A helix that carries charged and greasy side chains close together poses an awkward problem: a binder has to cover the hydrocarbon without burying a charge that has no partner. Here that helix belonged to a VRR-NUC domain-containing protein from Hyphomicrobiales, and the binder was a nanobody. All structures and binding effects were computed, and none was measured.

The target sequence: MERTKETDIQRAICDYLALKGYFFWRQNTGGMFREGRYFSLPKYSMRGIPDIILIKGGRFIGIEVKNKTGKLSPHQADFARECVKNGGDYIVAKSIDDVQAAGL

The starting nanobody: QVQLQESGGGLVQAGGSLRLSCAASGSISGGDIMGWYRQAPGKEREFVAAISPYGVTLYADSVKGRFTISRDNAKNTVYLQMNSLKPEDTAVYYCAVKKYTGRTYDYWGQGTQVTVSS

Computed backbone of the complex, before any changes:
Amino acid sequence: MERTKETDIQRAICDYLALKGYFFWRQNTGGMFREGRYFSLPKYSMRGIPDIILIKGGRFIGIEVKNKTGKLSPHQADFARECVKNGGDYIVAKSIDDVQAAGL
Amino acid sequence: QVQLQESGGGLVQAGGSLRLSCAASGSISGGDIMGWYRQAPGKEREFVAAISPYGVTLYADSVKGRFTISRDNAKNTVYLQMNSLKPEDTAVYYCAVKKYTGRTYDYWGQGTQVTVSS
């Protein structure tokens, strides 16, 4: 019972990126950390990694996909700050329009 | 491993319409992108339009608003409806498939000639 599915939005965005011919991939962490419940992360593991990672013109571009009401988790917000601080780009996208508005 | 068969090309007067079809067979999957390219004499092959299995579309600027790409996933067929044709649309039109695992279009049809007279 899903009102709006982030996976459907993610699929549409990935399709768009593929049509444009960009170099990207879906970042699957597998055992994503959930409030200390699940996993044993390797040393130097990073939380909040974007759903989609793209490299263009030597730049790292993270795309975090959210539905209409979705918000960044604290870990995602931390990643976004560090990403931008270190010269990367970070996009929160709720549709293909958001990706296009970011210059992609 | 993918075979592409194009149809629908021909001669048409400027302002007219044509609809191209391309049936794909072989090892095509629901994740594959289908598209159209064209090549005029003495020019490089250029992108026209592409469509994802989910229905996301992309068009070259030169054809936006005039051409419409669509697909029928049950028939593994892609279509290009070409309206308001201009002499500069004259070219051989190629159907192409990009496998979901690939970065390039690896499968191409033989092409169908479209000629737009003034």
């Amino acid at each position: 019972m899903e009102r709006t599915k982030e996976t459907d939005i993610q699929r549409a965005i990935c399709d768009y990126l593929a049509l444009k011919g960009y170099f990207f991939w879906r970042q699957n962490t597998g055992g994503m950390f959930r409030e200390g419940r699940y996993f044993s992360l390797p040393k130097y593991s990073m939380r909040g990694i974007p759903d989609i990672i793209l490299i263009k013109g030597g730049r790292f571009i993270g795309i975090e996909v959210k539905n209409k009401t979705g918000k960044l988790s604290p870990h995602q917000a931390d990643f976004a700050r560090e990403c931008v601080k270190n010269g990367g780009d970070y996009i929160v996208a709720k549709s293909i329009d958001d990706v296009q508005a970011a210059g992609l | 491993q993918v075979q592409l068969q194009e149809s629908g090309g021909g001669l048409v007067q400027a302002g007219g319409s044509l609809r191209l079809s391309c049936a794909a067979s072989g090892s095509i999957s629901g994740g594959d992108i289908m598209g159209w390219y064209r090549q005029a004499p003495g020019k490089e092959r250029e992108f026209v339009a592409a469509i994802s299995p989910y229905g996301v579309t992309l068009y070259a600027d030169s054809v936006k608003g005039r051409f419409t790409i669509s697909r029928d996933n049950a028939k593994n067929t892609v279509y290009l409806q070409m309206n308001s044709l201009k002499p500069e649309d004259t070219a051989v039109y190629y159907c192409a498939v990009k496998k979901y695992t690939g970065r390039t279009y690896d499968y191409w049809g033989q092409g169908t000639q479209v000629t737009v007279s003034s």

Numbering runs sequentially along each chain, with no antibody scheme, and every mutation was in the nanobody. In the starting model, CDR2 lay across the target's R11, A12, D15, Y16 and L19, while the nanobody's I33 in CDR1 rested against target A18 and L19.

The first step was S52K, at a CDR2 serine that sat against target D15 and hydrogen-bonded to it. The variant ranked far worse than the start, with no reliable binding mode. Lysine beside aspartate sounds attractive, but there was probably no room for so long a side chain.

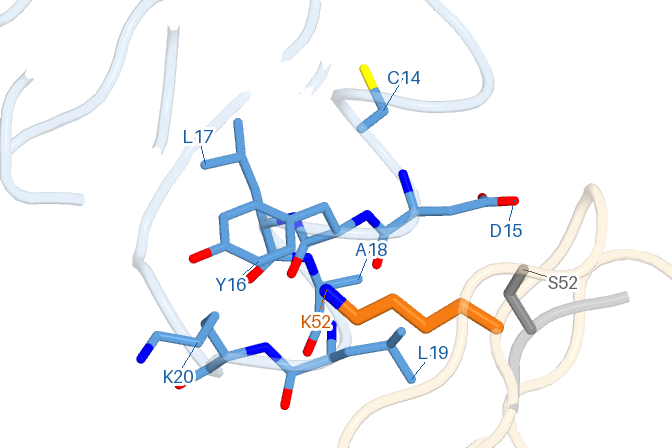
S52K overlaid on the earlier pose near target D15 and L19, with the old side chain gray, the new one orange and target residues blue. Each close-up shows one of several predicted models, with close polar atoms joined by dashes; the text goes by what most predictions agree on, which may be fewer bonds.

I51F/L58W enlarged two CDR2 residues: I51 only grazed target L19, while L58 leaned on L19 and K20. The pair was predicted to be very harmful, and the model could not place the nanobody with confidence. Either ring might have caused crowding.

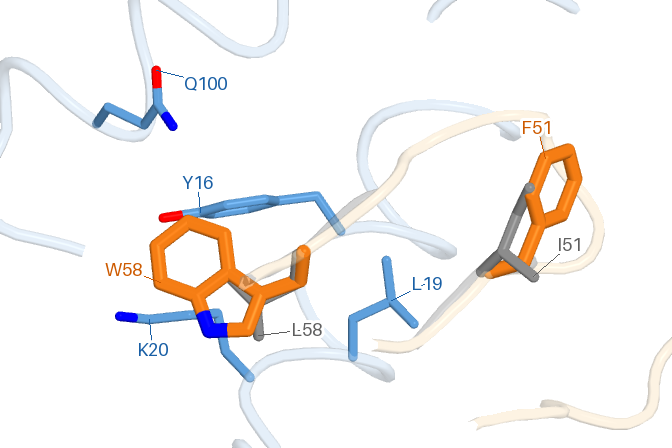
I51F/L58W overlaid on the earlier pose, with target Y16, L19 and K20.

In CDR3, K98N replaced a lysine that hydrogen-bonded to the backbone of target A18. This was computed to be strongly unfavorable, leaving no dependable pose. Asparagine can also donate a hydrogen bond, but it may have been too short to reach.

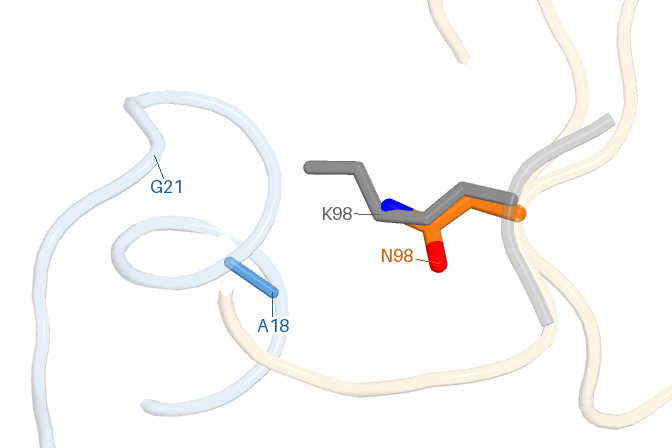
K98N beside target A18 and G21.

S52T/L58I altered the serine on target D15 and the leucine on L19 and K20. It ranked far worse, and the docking became uncertain. Both replacements branch at the beta carbon, putting bulk near the backbone, though their effects could not be separated.

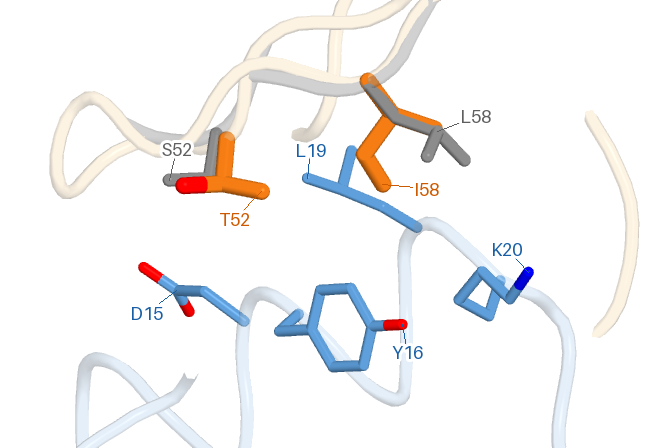
S52T/L58I overlaid on the earlier pose, with target D15, L19 and K20.

S52N exchanged the hydroxyl that bonded to target D15 for an amide. The prediction was of severe harm, with no settled complex. As with lysine, the ability to donate a hydrogen bond apparently could not compensate for extra size.

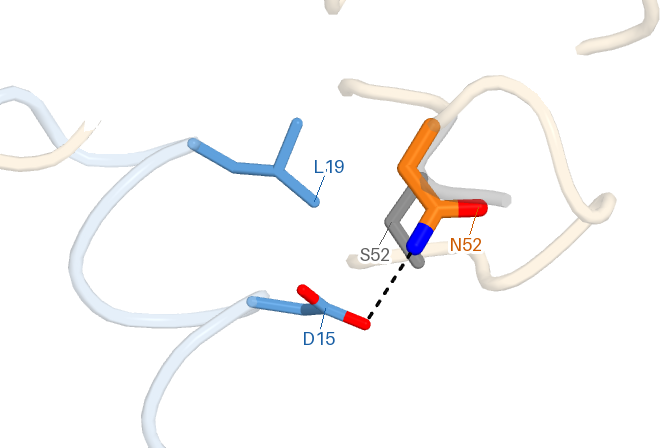
S52N near target D15 and L19.

P53S/T57G changed a CDR2 proline with no steady target contact and a threonine that merely brushed L19. The design ranked far worse and lacked a credible pose. Contacts do not explain this, but both mutations loosen a backbone and could have disordered the loop.

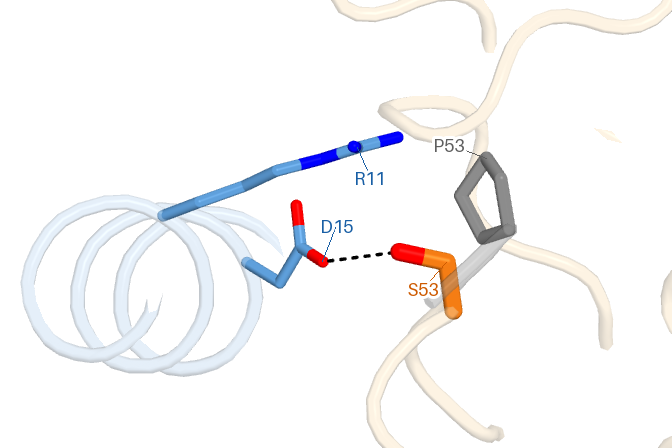
P53S with target R11 and D15.

T57P put proline at that same threonine on the fringe of target L19. It was computed to be highly unfavorable, with no trustworthy placement. Proline removes a backbone NH and restricts the chain, so I suspect it distorted CDR2.

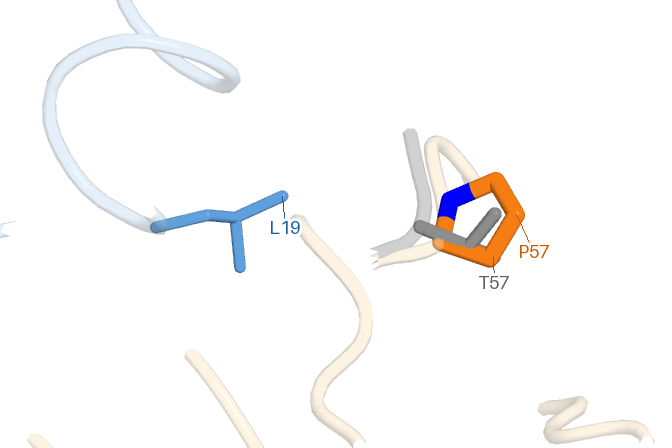
T57P overlaid on the earlier pose beside target L19.

S52G/Y54N removed the serine side chain from target D15 and replaced a tyrosine that lay against R11. This ranked better and became the best design so far. G52 hardly met D15 or L19, but N54 packed against R11 and D15 and bonded to D15 through both side chain and backbone. The nanobody's P53 now touched D15 too, and the backbones of G55 and V56 hydrogen-bonded to it. The loop seemed to have closed around the carboxylate, although this step alone could not say which mutation was responsible.

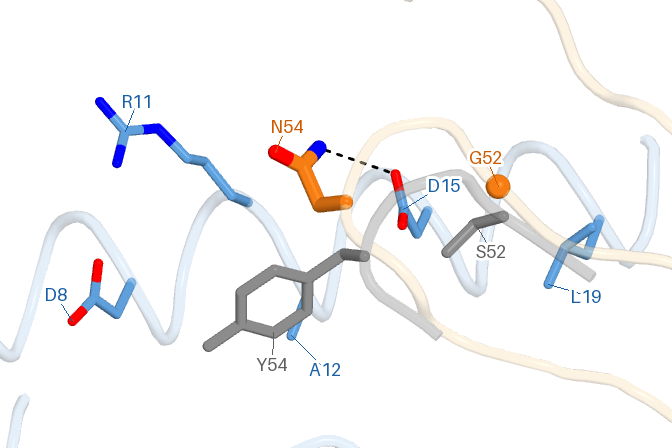
S52G/Y54N with target R11, D15 and L19.

On that new background, L58S substituted a small polar residue for the leucine against target L19 and K20. It was predicted to be very harmful, and no convincing pose remained. Serine presumably left the hydrophobic L19 uncovered.

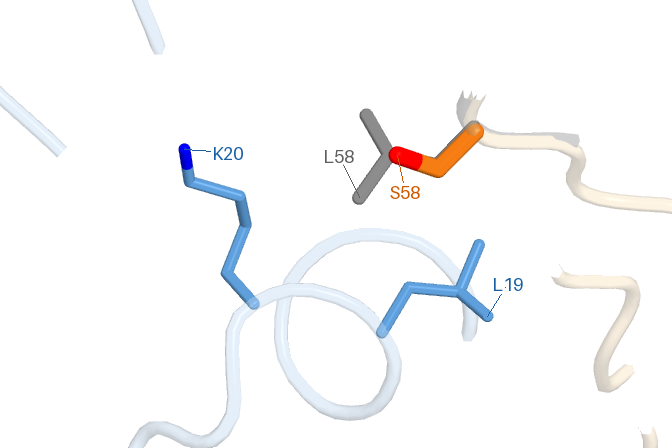
L58S overlaid on the earlier pose, with target L19 and K20.

V56W changed the valine nestled among target A12, D15, Y16, L19 and I96, whose backbone also bonded to D15. The result ranked far worse, without a well-defined complex. An indole was probably too large for a hollow that valine already filled.

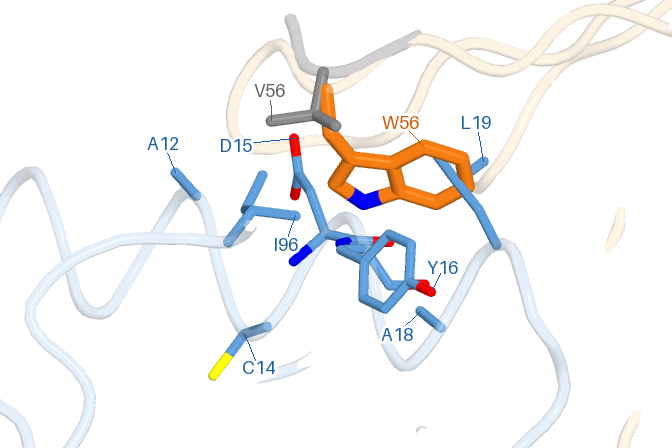
V56W overlaid on the earlier pose among target A12, D15, Y16, L19 and I96.

V56H tried a smaller, more polar ring in place of the same enclosed valine. This too was computed to be strongly unfavorable, and the pose was unresolved. The largely nonpolar hollow seemed to suit a compact aliphatic group better than either ring.

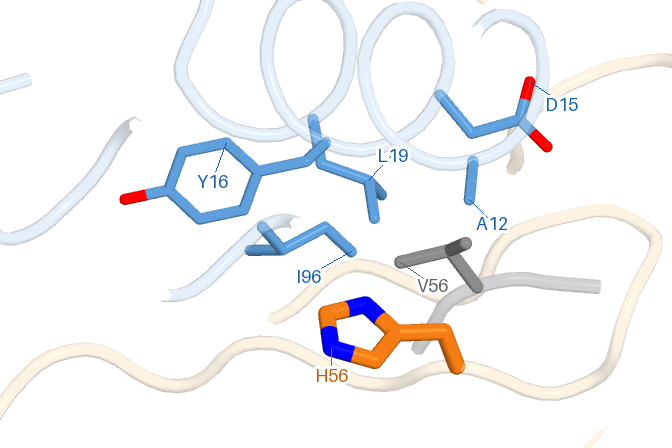
V56H among target A12, D15, Y16, L19 and I96.

G31I added a side chain to a CDR1 glycine that had no steady contact with the target. It was predicted to be helpful and was carried forward. I31 made no lasting contact either, so the interface offers no direct explanation, though replacing glycine may have steadied CDR1.

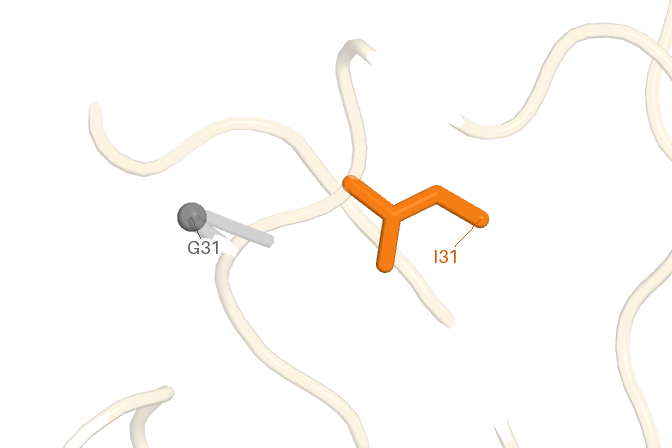
G31I, with the old binder laid onto the new pose and no target residue close enough to draw.

N54Y restored the tyrosine, replacing an asparagine that touched target R11 and D15 and bonded to D15 through side chain and backbone. The variant ranked better, making it the best design so far. Y54 lost the side-chain bond but kept the backbone bond and the packing on both residues, and its ring may have offered arginine a broader surface. Asparagine was therefore dispensable, which points to G52 as the likely source of the earlier gain.

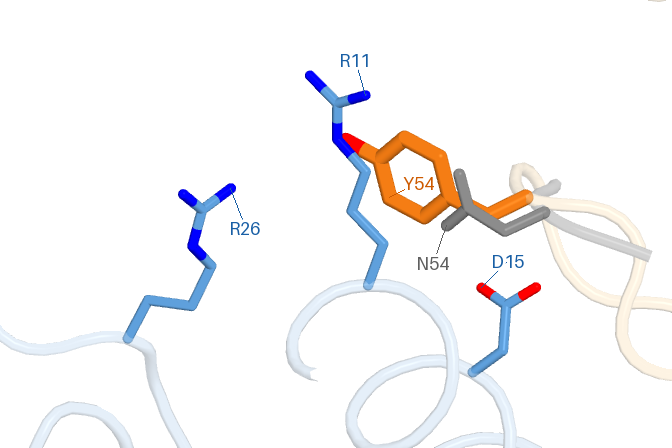
N54Y with target R11, D15 and R26.

A50G/T57I changed two residues that only skimmed target L19. The pair was predicted to be harmless but no help, and was not kept. Both new residues stayed just as peripheral, while the nanobody's L58 regained a contact with target K20 that had lapsed. Position 57 could apparently accept another beta-branched side chain.

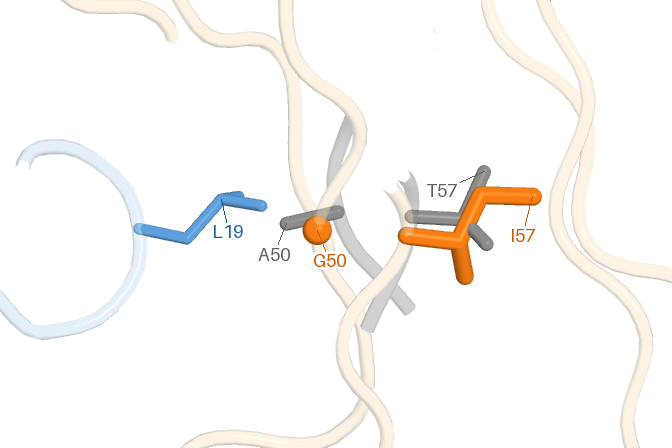
A50G/T57I beside target L19.

G52R placed arginine at the glycine that lay just within reach of target D15 and L19. It ranked far worse, with no reliable pose. Any salt bridge would probably have come at the cost of pushing the loop's backbone away from D15.

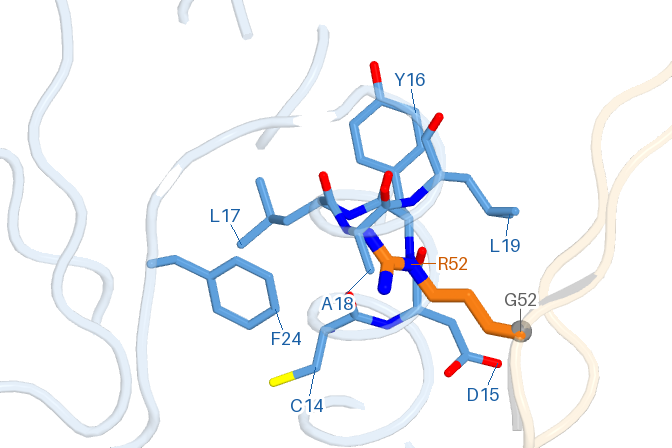
G52R overlaid on the earlier pose, with target D15, A18, L19 and F24.

A50G/T101S combined trimming the alanine at the edge of target L19 with changing a CDR3 threonine that had no steady contact. The ranking was essentially unchanged, and neither mutation was retained. G50 still grazed L19 and S101 stayed clear of the target, so neither position seemed to contribute much.

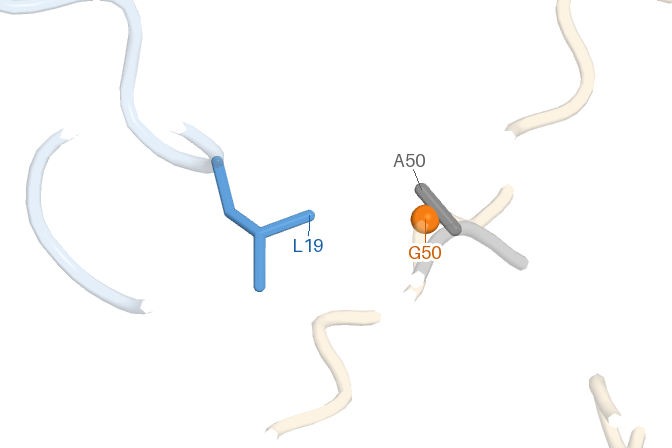
A50G beside target L19.

L58D put a carboxylate in place of the leucine resting on target L19. It was computed to be unfavorable and was not kept. D58 made no steady contact, although the nanobody's K98 recovered its bond to the backbone of target A18. Lost hydrophobic packing was the likely cost, but the contacts do not explain why aspartate did less damage than serine.

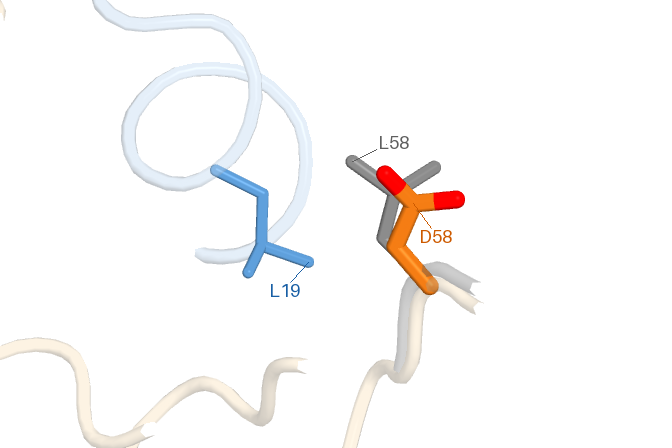
L58D beside target L19.

The best design overall came from the N54Y step and differed from the start only by G31I/S52G. It ranked far better than the start, and its predicted interface was moderately confident.

Its sequence: QVQLQESGGGLVQAGGSLRLSCAASGSISGIDIMGWYRQAPGKEREFVAAIGPYGVTLYADSVKGRFTISRDNAKNTVYLQMNSLKPEDTAVYYCAVKKYTGRTYDYWGQGTQVTVSS

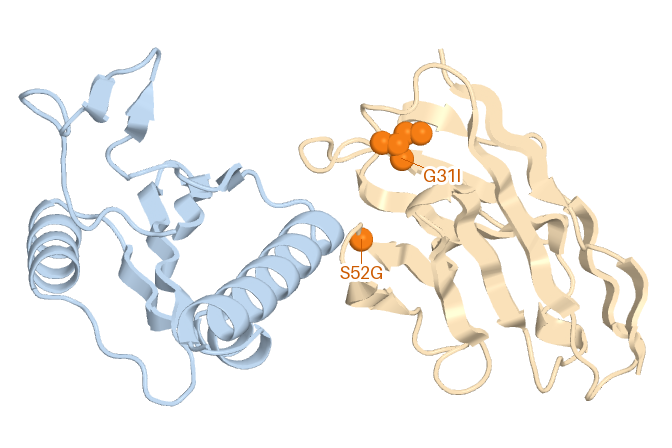
The final complex, with the target pale blue, the nanobody pale orange and side chains that differ from the start shown as orange spheres.

The predictions favored a binder that meets target D15 with backbone hydrogen bonds, supplied here by nanobody residues 54, 55 and 56. Glycine at 52 appeared to make room for this, and every variant with something larger than serine there ranked far worse, even with a complementary charge. Tyrosine was preferred to asparagine at 54, against target R11.

Around that polar center, the models favored aliphatic side chains of modest size: V56 against target A12, L19 and I96, L58 on L19, and I33, which was never varied, on A18 and L19. The nanobody's Y100, also untested, packed on target F24 and bonded to its backbone. Isoleucine at 31 was favored despite making no steady contact, and lysine was preferred to asparagine at 98, although its bond to the target came and went. The predictions argued against rings at 56, small polar or acidic residues at 58, and changes likely to upset the CDR2 backbone, such as proline at 57.